Target, an Lrp/AsnC family transcriptional regulator from Burkholderia: MKRLRDERYIQQDVAVVDPNKVGLPLTMLVLVQVERERVDLLDEFKRFLKSLPEVMQCYVVTGRADFVLMIAMRDIDHYEEFSTRVFRQHHNIRHFETMVVMSRVKVGLSLPIGCD

Starting nanobody, numbered sequentially along its chain: DVQLVESGGGLVQPGGSLRLSCAASGRTLSIASIGWFRQAPGKEREFVVAIFLGGSTYDAVSLEGRFTISRDNAKNTVYLQINSLRPEDTAVYYCASQSLRRGGIAGRPESYNYWGQGTLVTVSS

Structure prediction before any mutation:
């Protein structure tokens, strides 16, 4: 294990926890479109999103959205506060749309190494 | 699914005050924010102030705090208090709403899903 970390094959070790048992039962996917595509504004927004403990995953994507977020929430009141703080009061957000995860069919970080 | 009706516009003298109302009906539980905009003749629609479901507000910096937004949840009504009125405040005032799961920055008109018809405020000299 030490050799795999030293060669950066393993980036980190994490525990997978039951979101219900830690009071974060609500998982949501958020599609975000920015208003301006200036590099300094995008870098600022990336740093901001990285700082948010509610954001489990954040990807820059192609297509109709610019960012895709996976977020963890206690309840709808938490989501209302989060979306207001992060999206409705952020100067470069053109549009966001949120989808509630109804079921976690497959969740993991496994890579299909050696699957041909 | 949300209907918004503004009221309380009219003719006022400079230095006066006015309170506008925005009454919401329909699917009001889906409302995450109410914002006020204004449009003067020949100008673009301008953001004034917004209030969020949680009670916090978001103000246009250029209006220097003369505009105060408040909410009466029992009546599904949001109020805009305009103080120290100036001739340049003459405009049609609109309220608009964002939903819980869709929106954007509160200052941008395109972030709002539903709009009222507007109420005219005239500040005479």
């Amino acid at each position: 294990m030490k050799r795999l970390r030293d060669e950066r094959y393993i980036q980190q070790d994490v525990a997978v926890v039951d979101p219900n048992k830690v009071g974060l039962p609500l998982t949501m996917l958020v599609l975000v479109q920015v208003e301006r595509e200036r590099v300094d504004l995008l870098d600022e927004f990336k740093r901001f999103l990285k700082s948010l403990p509610e954001v489990m995953q954040c990807y820059v994507v192609t297509g109709r959205a610019d960012f895709v977020l996976m977020i963890a929430m206690r309840d709808i009141d938490h989501y209302e506060e989060f979306s207001t703080r992060v999206f409705r009061q952020h100067h470069n957000i053109r549009h966001f749309e949120t989808m509630v995860v109804m079921s976690r069919v497959k969740v993991g970080l496994s890579l299909p190494i050696g699957c041909d | 699914d949300v209907q918004l009706v503004e009221s309380g516009g009219g003719l006022v003298q400079p230095g006066g005050s006015l309170r506008l109302s925005c009454a919401a009906s329909g699917r009001t539980l889906s409302i995450a924010s109410i914002g006020w905009f204004r449009q003067a003749p020949g100008k673009e629609r301008e953001f004034v102030v917004a209030i969020f479901l949680g009670g916090s507000t978001y103000d246009a910096v250029s209006l220097e705090g003369r505009f105060t937004i408040s909410r009466d949840n029992a009546k599904n009504t949001v109020y805009l208090q305009i103080n120290s009125l100036r001739p340049e405040d003459t405009a049609v005032y609109y309220c608009a709403s964002q939903s819980l799961r869709r929106g954007g920055i509160a200052g941008r008109p395109e972030s709002y899903n539903y709009w009222g018809q507007g109420t005219l405020v005239t500040v005479s000299s």

All structures and binding outcomes here were computed, not measured.

## Round 1: Gly103

The first substitution put leucine in place of Gly103 in the binder's CDR3, whose backbone hydrogen-bonded to target His95 and to the backbone of target Phe96. The variant came out far behind the starting design in the prediction and was dropped. It had no reliable pose, possibly because such close backbone pairing left little room for a side chain.

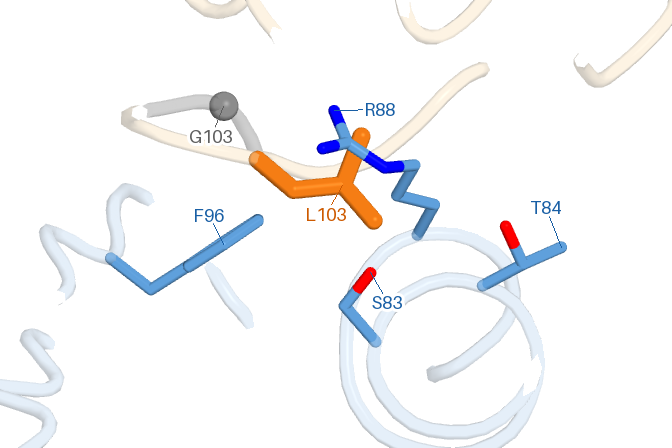
Leucine in place of Gly103, overlaid on the earlier pose, with the old residue gray, the new one orange and target Ser83, Thr84, Arg88 and Phe96 blue. Throughout, dashed lines are the polar contacts of just the one model drawn; some don't hold up in repeat predictions, and the text doesn't count them.

## Round 2: Gly103

Asparagine was tried in place of Gly103, the partner of target His95 and Phe96. The modelled interaction became much weaker, and the starting design remained the current lead. No dependable pose emerged. Since a polar residue had fared poorly too, size or backbone geometry seemed more important than polarity.

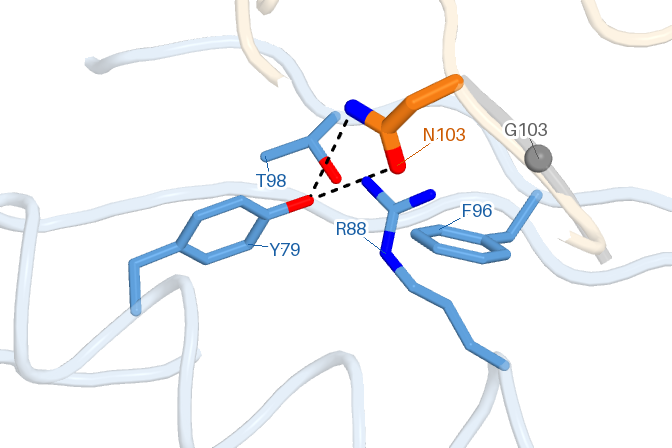
Asparagine in place of Gly103, with target Tyr79, Arg88, Phe96 and Thr98.

## Round 3: Phe52

In CDR2, serine was put in place of Phe52, which lay against target Thr84, Arg88 and Gln89. This variant scored below the current lead and was set aside. Its placement was uncertain, but serine was probably too small to cover the helical surface beneath the ring.

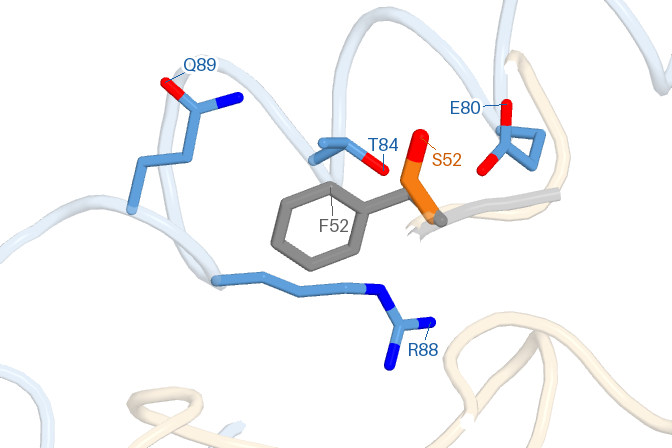
Serine in place of Phe52, with target Glu80, Thr84, Arg88 and Gln89.

## Round 4: Leu53 and Ser111

This round combined phenylalanine in place of Leu53 (CDR2) with tyrosine in place of Ser111 (CDR3). Leu53 had met target Glu80 through packing and a backbone hydrogen bond, while Ser111 only grazed target Arg94. The pair was predicted to diminish binding sharply, and neither was kept. Either ring might have crowded the interface, but no trustworthy pose was available to show it.

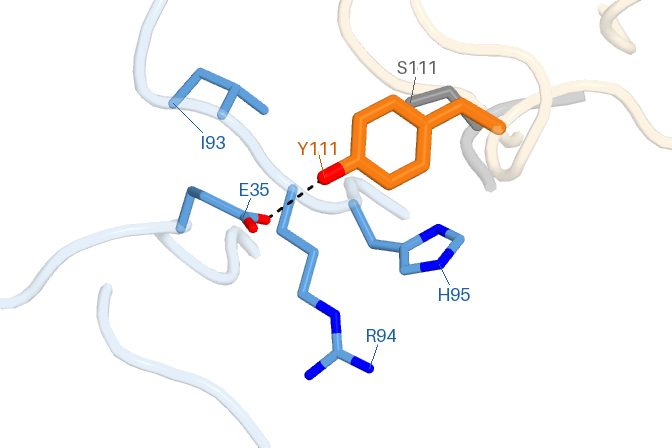
Tyrosine in place of Ser111, with target Glu35, Ile93, Arg94 and His95.

## Round 5: Ser56

Leucine was introduced in place of Ser56, a CDR2 residue that brushed target Thr84 and Gln89. The result was a poorer predicted binder, so the current lead stood. The new contacts could not be assigned, leaving the loss unexplained.

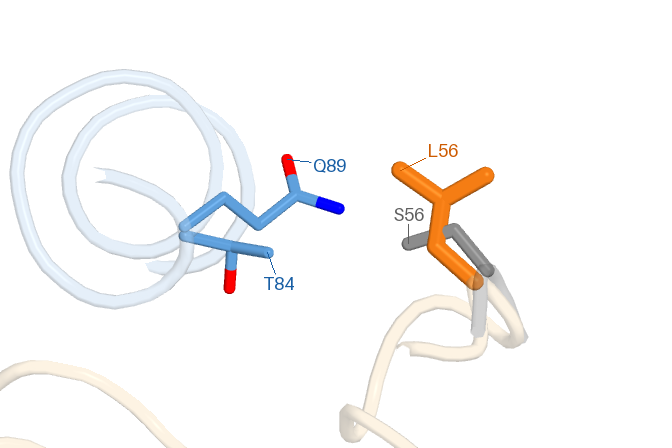
Leucine in place of Ser56, with target Thr84 and Gln89.

## Round 6: Arg101

Phenylalanine went in place of Arg101 in CDR3, whose only steady contact was a backbone-to-backbone hydrogen bond with target Thr98. The variant came out ahead in the prediction and became the current lead. Phe101 kept that bond and settled against target Ile76, Tyr79, Thr98 and Val100, while binder Leu100 gained packing with Tyr79. The ring probably suited this largely nonpolar patch better than a flexible, charged side chain.

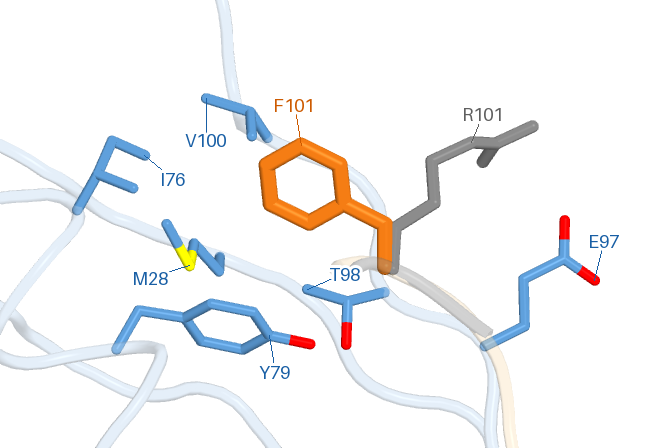
Phenylalanine in place of Arg101, with target Met28, Ile76, Tyr79, Glu97, Thr98 and Val100.

## Round 7: Phe101 and Gly103

Serine in place of Phe101 was paired with leucine in place of Gly103. The ring had covered the patch around target Tyr79, and the glycine had bonded to target His95 and Phe96. The pair scored far below the current lead and was discarded, with no credible pose. Leu103 had been damaging alone and could explain the result, although losing the ring may have contributed.

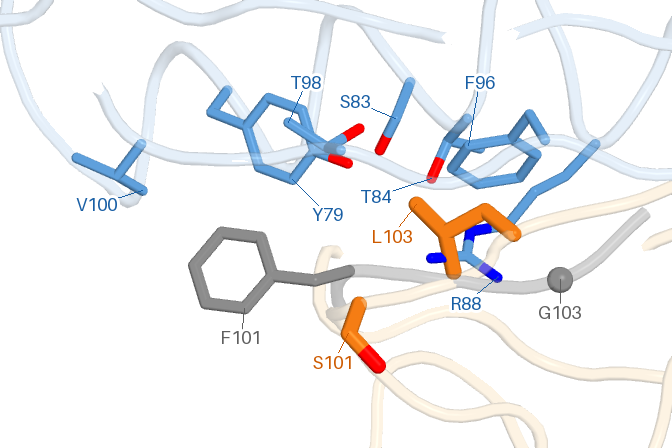
Serine in place of Phe101 and leucine in place of Gly103, overlaid on the earlier pose, with target Tyr79, Arg88, Phe96, Thr98 and Val100.

## Round 8: Phe52 and Arg102

The next variant carried leucine in place of Phe52 and methionine in place of Arg102. Phe52 had rested on target Thr84, Arg88 and Gln89, and Arg102, in CDR3, on target Glu97. The modelled interaction weakened greatly, and the current lead was retained. The pose was unresolved; loss of the ring, of the positive charge beside Glu97, or of both may have been responsible.

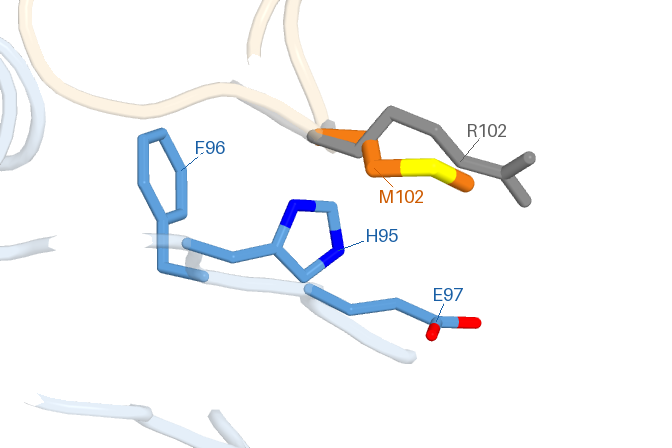
Methionine in place of Arg102, with target His95, Phe96 and Glu97.

## Round 9: Arg102 and Gly104

CDR3 received isoleucine in place of Arg102 and proline in place of Gly104. The arginine had contacted target Glu97, while the glycine lightly touched target Phe87, Arg88, Ile93, Arg94 and Phe96. This was a much poorer predicted binder and was not kept. It could not be placed reliably. A branched side chain and a rigid proline flanking Gly103 may have distorted the loop, though their effects were not separated.

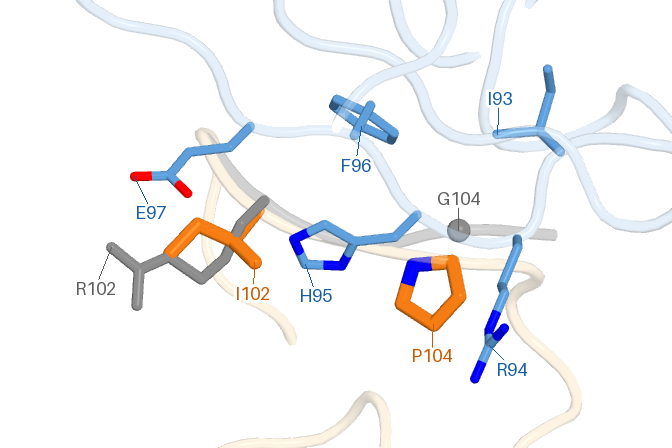
Isoleucine in place of Arg102 and proline in place of Gly104, with target Ile93 through Glu97.

## Round 10: Gly103

Methionine was tested in place of Gly103, which still bonded to target His95 and Phe96. The variant fell far behind in the prediction, leaving the current lead unchanged. It had no settled pose, and apparently even a flexible, unbranched side chain did not fit here.

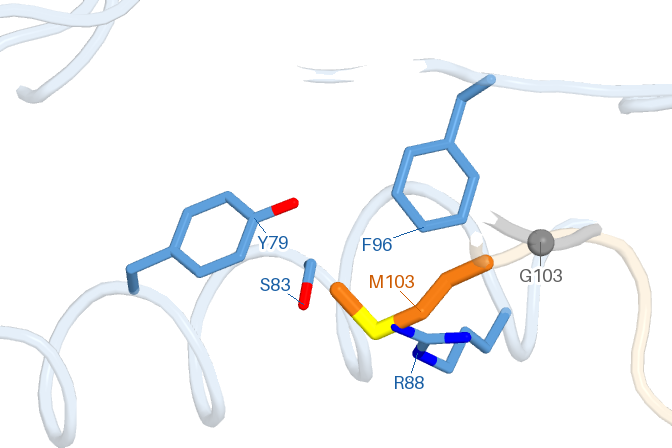
Methionine in place of Gly103, overlaid on the earlier pose, with target Tyr79, Ser83, Arg88 and Phe96.

## Round 11: Ser33 and Leu53

Alanine in place of Ser33 (CDR1) accompanied arginine in place of Leu53. Ser33 had no persistent target contact, whereas Leu53 packed against target Glu80 and hydrogen-bonded to it through the backbone. Together they were predicted to boost binding, and both joined Phe101 in the current lead. Ala33 likewise made no steady contact, and Arg53 kept the packing without the hydrogen bond. A positive charge near acidic Glu80 may have helped, but the contacts did not explain the gain, and neither substitution was tested alone.

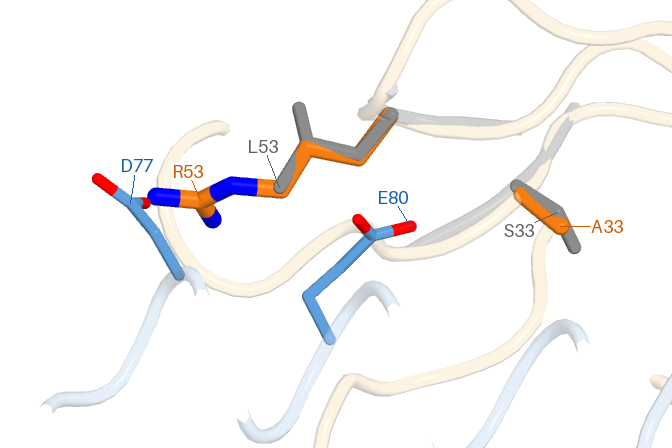
Arginine in place of Leu53 and alanine in place of Ser33, with target Asp77 and Glu80.

## Round 12: Ile105

Asparagine was put in place of Ile105, a CDR3 residue lying against target His91. The modelled interaction became much stronger, making this variant the current lead. Asn105 hydrogen-bonded to the backbone of target His90 and restored a backbone-to-backbone bond with target Ile93 seen in the starting design. A small amide probably matched these exposed backbone groups better than a hydrocarbon side chain.

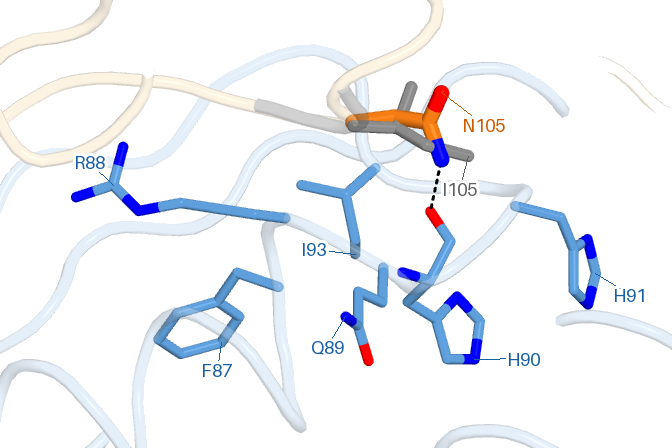
Asparagine in place of Ile105, with target Phe87 through His91 and Ile93.

## Round 13: Ala106

Phenylalanine was tried in place of Ala106 in CDR3, whose backbone paired with that of target Arg88. The variant scored below the current lead, so alanine stayed. Phe106 preserved the bond and added packing against target Gln89, so the contacts did not account for the decline.

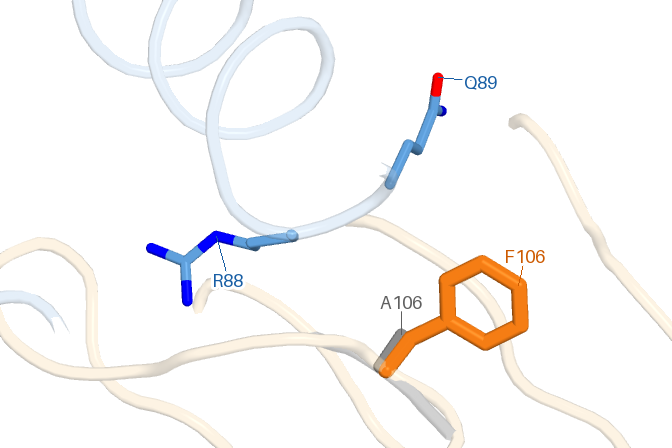
Phenylalanine in place of Ala106, with target Arg88 and Gln89.

## Round 14: Phe52 and Tyr58

CDR2 received asparagine in place of Phe52 and threonine in place of Tyr58. Both rings had touched target Gln89, and Phe52 also met target Thr84 and Arg88. The pair was predicted to diminish binding and was not carried forward.

Asn52 packed against and hydrogen-bonded to target Glu80 and Thr84, while binder Thr58 and Ser56 bonded to Gln89. Binder Arg53 gained a salt bridge with target Asp77 and binder Gln98 packed against Arg88, but binder Gly54 lost its backbone bond to Glu80. The new polar contacts, which must compete with water, probably did not repay the lost aromatic packing.

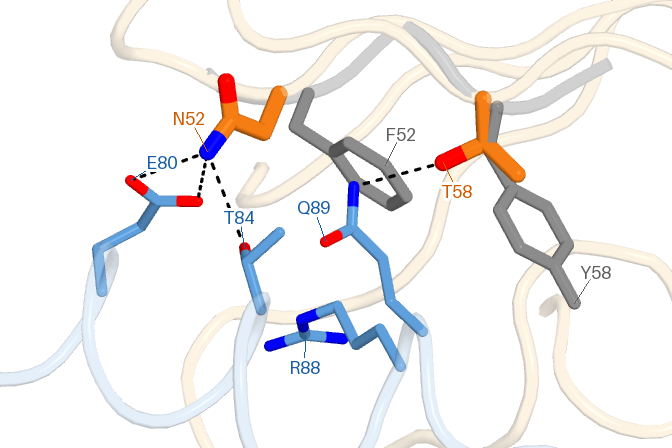
Asparagine in place of Phe52 and threonine in place of Tyr58, with target Glu80, Thr84, Arg88 and Gln89.

## Round 15: Arg102 and Asn105

Glycine in place of Arg102 was combined with isoleucine in place of Asn105. Arg102 had lain against target Glu97, and Asn105 had bonded to the backbones of target His90 and Ile93. The variant came out far behind in the prediction and was dropped. Gly102 formed a backbone bond to target Arg88, while Ile105 traded the asparagine's bonds for packing against target His91. Reversing round 12 probably explained much of the loss, leaving the glycine's share unclear.

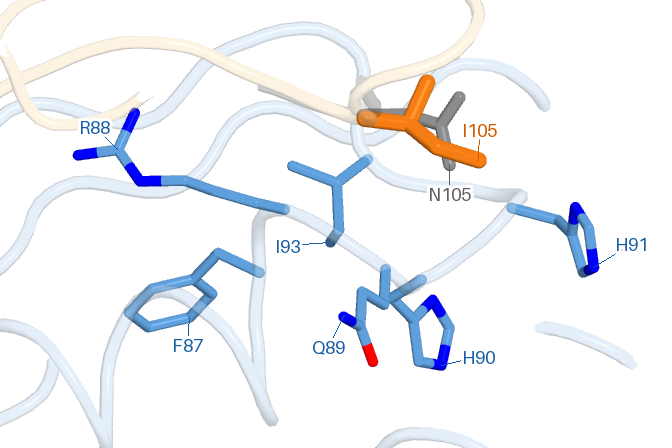
Isoleucine in place of Asn105, with target Phe87 through His91 and Ile93.

## Round 16: Gly103

Methionine was again put in place of Gly103, whose bonds to target His95 and Phe96 had persisted. The result was a far poorer predicted binder than the current lead and was not retained. No reliable pose was found, suggesting that changes elsewhere had not eased the constraint at this position.

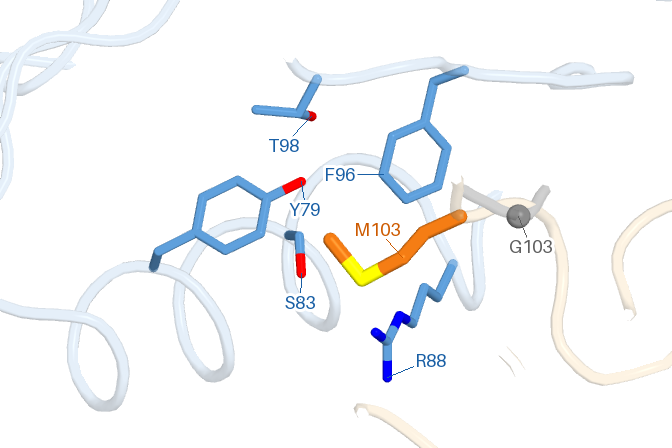
Methionine in place of Gly103, with target Tyr79, Ser83, Arg88, Phe96 and Thr98.

## The resulting design

The best design came from round 12 and was a far better predicted binder than the start, with a confidently modelled interface. It carried Ala33, Arg53, Phe101 and Asn105.

Its sequence was: DVQLVESGGGLVQPGGSLRLSCAASGRTLSIAAIGWFRQAPGKEREFVVAIFRGGSTYDAVSLEGRFTISRDNAKNTVYLQINSLRPEDTAVYYCASQSLFRGGNAGRPESYNYWGQGTLVTVSS

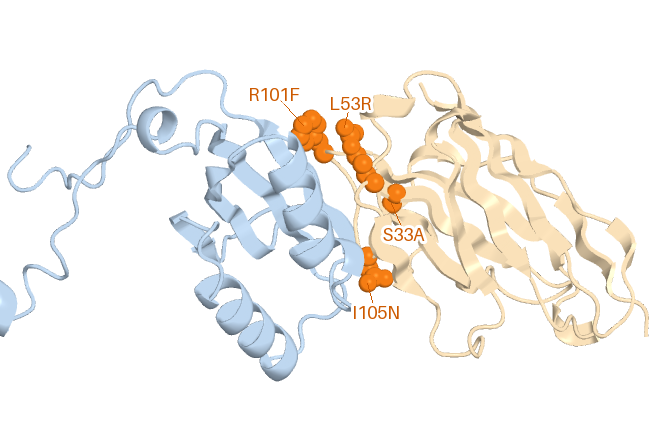
The whole final complex, with the target pale blue, the binder pale orange and side chains differing from the start as orange spheres.

The predictions favored a CDR3 that hydrogen-bonded through its backbone to target Arg88, Ile93, Phe96 and Thr98. Within that loop they preferred glycine at 103, an aromatic ring at 101 for the nonpolar patch around target Tyr79, and a small amide at 105 for the backbone of target His90. Binder Gln98, Ser99 and Leu100 also engaged target Arg88, and binder Arg108 formed a salt bridge with target Glu35, though none was varied. In CDR2, the predictions favored a ring at 52. Support for binder Ala33, Arg53, Tyr58 and Arg102 came only from paired substitutions.

The models disfavored every replacement tried for binder Gly103, small polar residues at 52, and bulky hydrophobic residues at 56 and 106.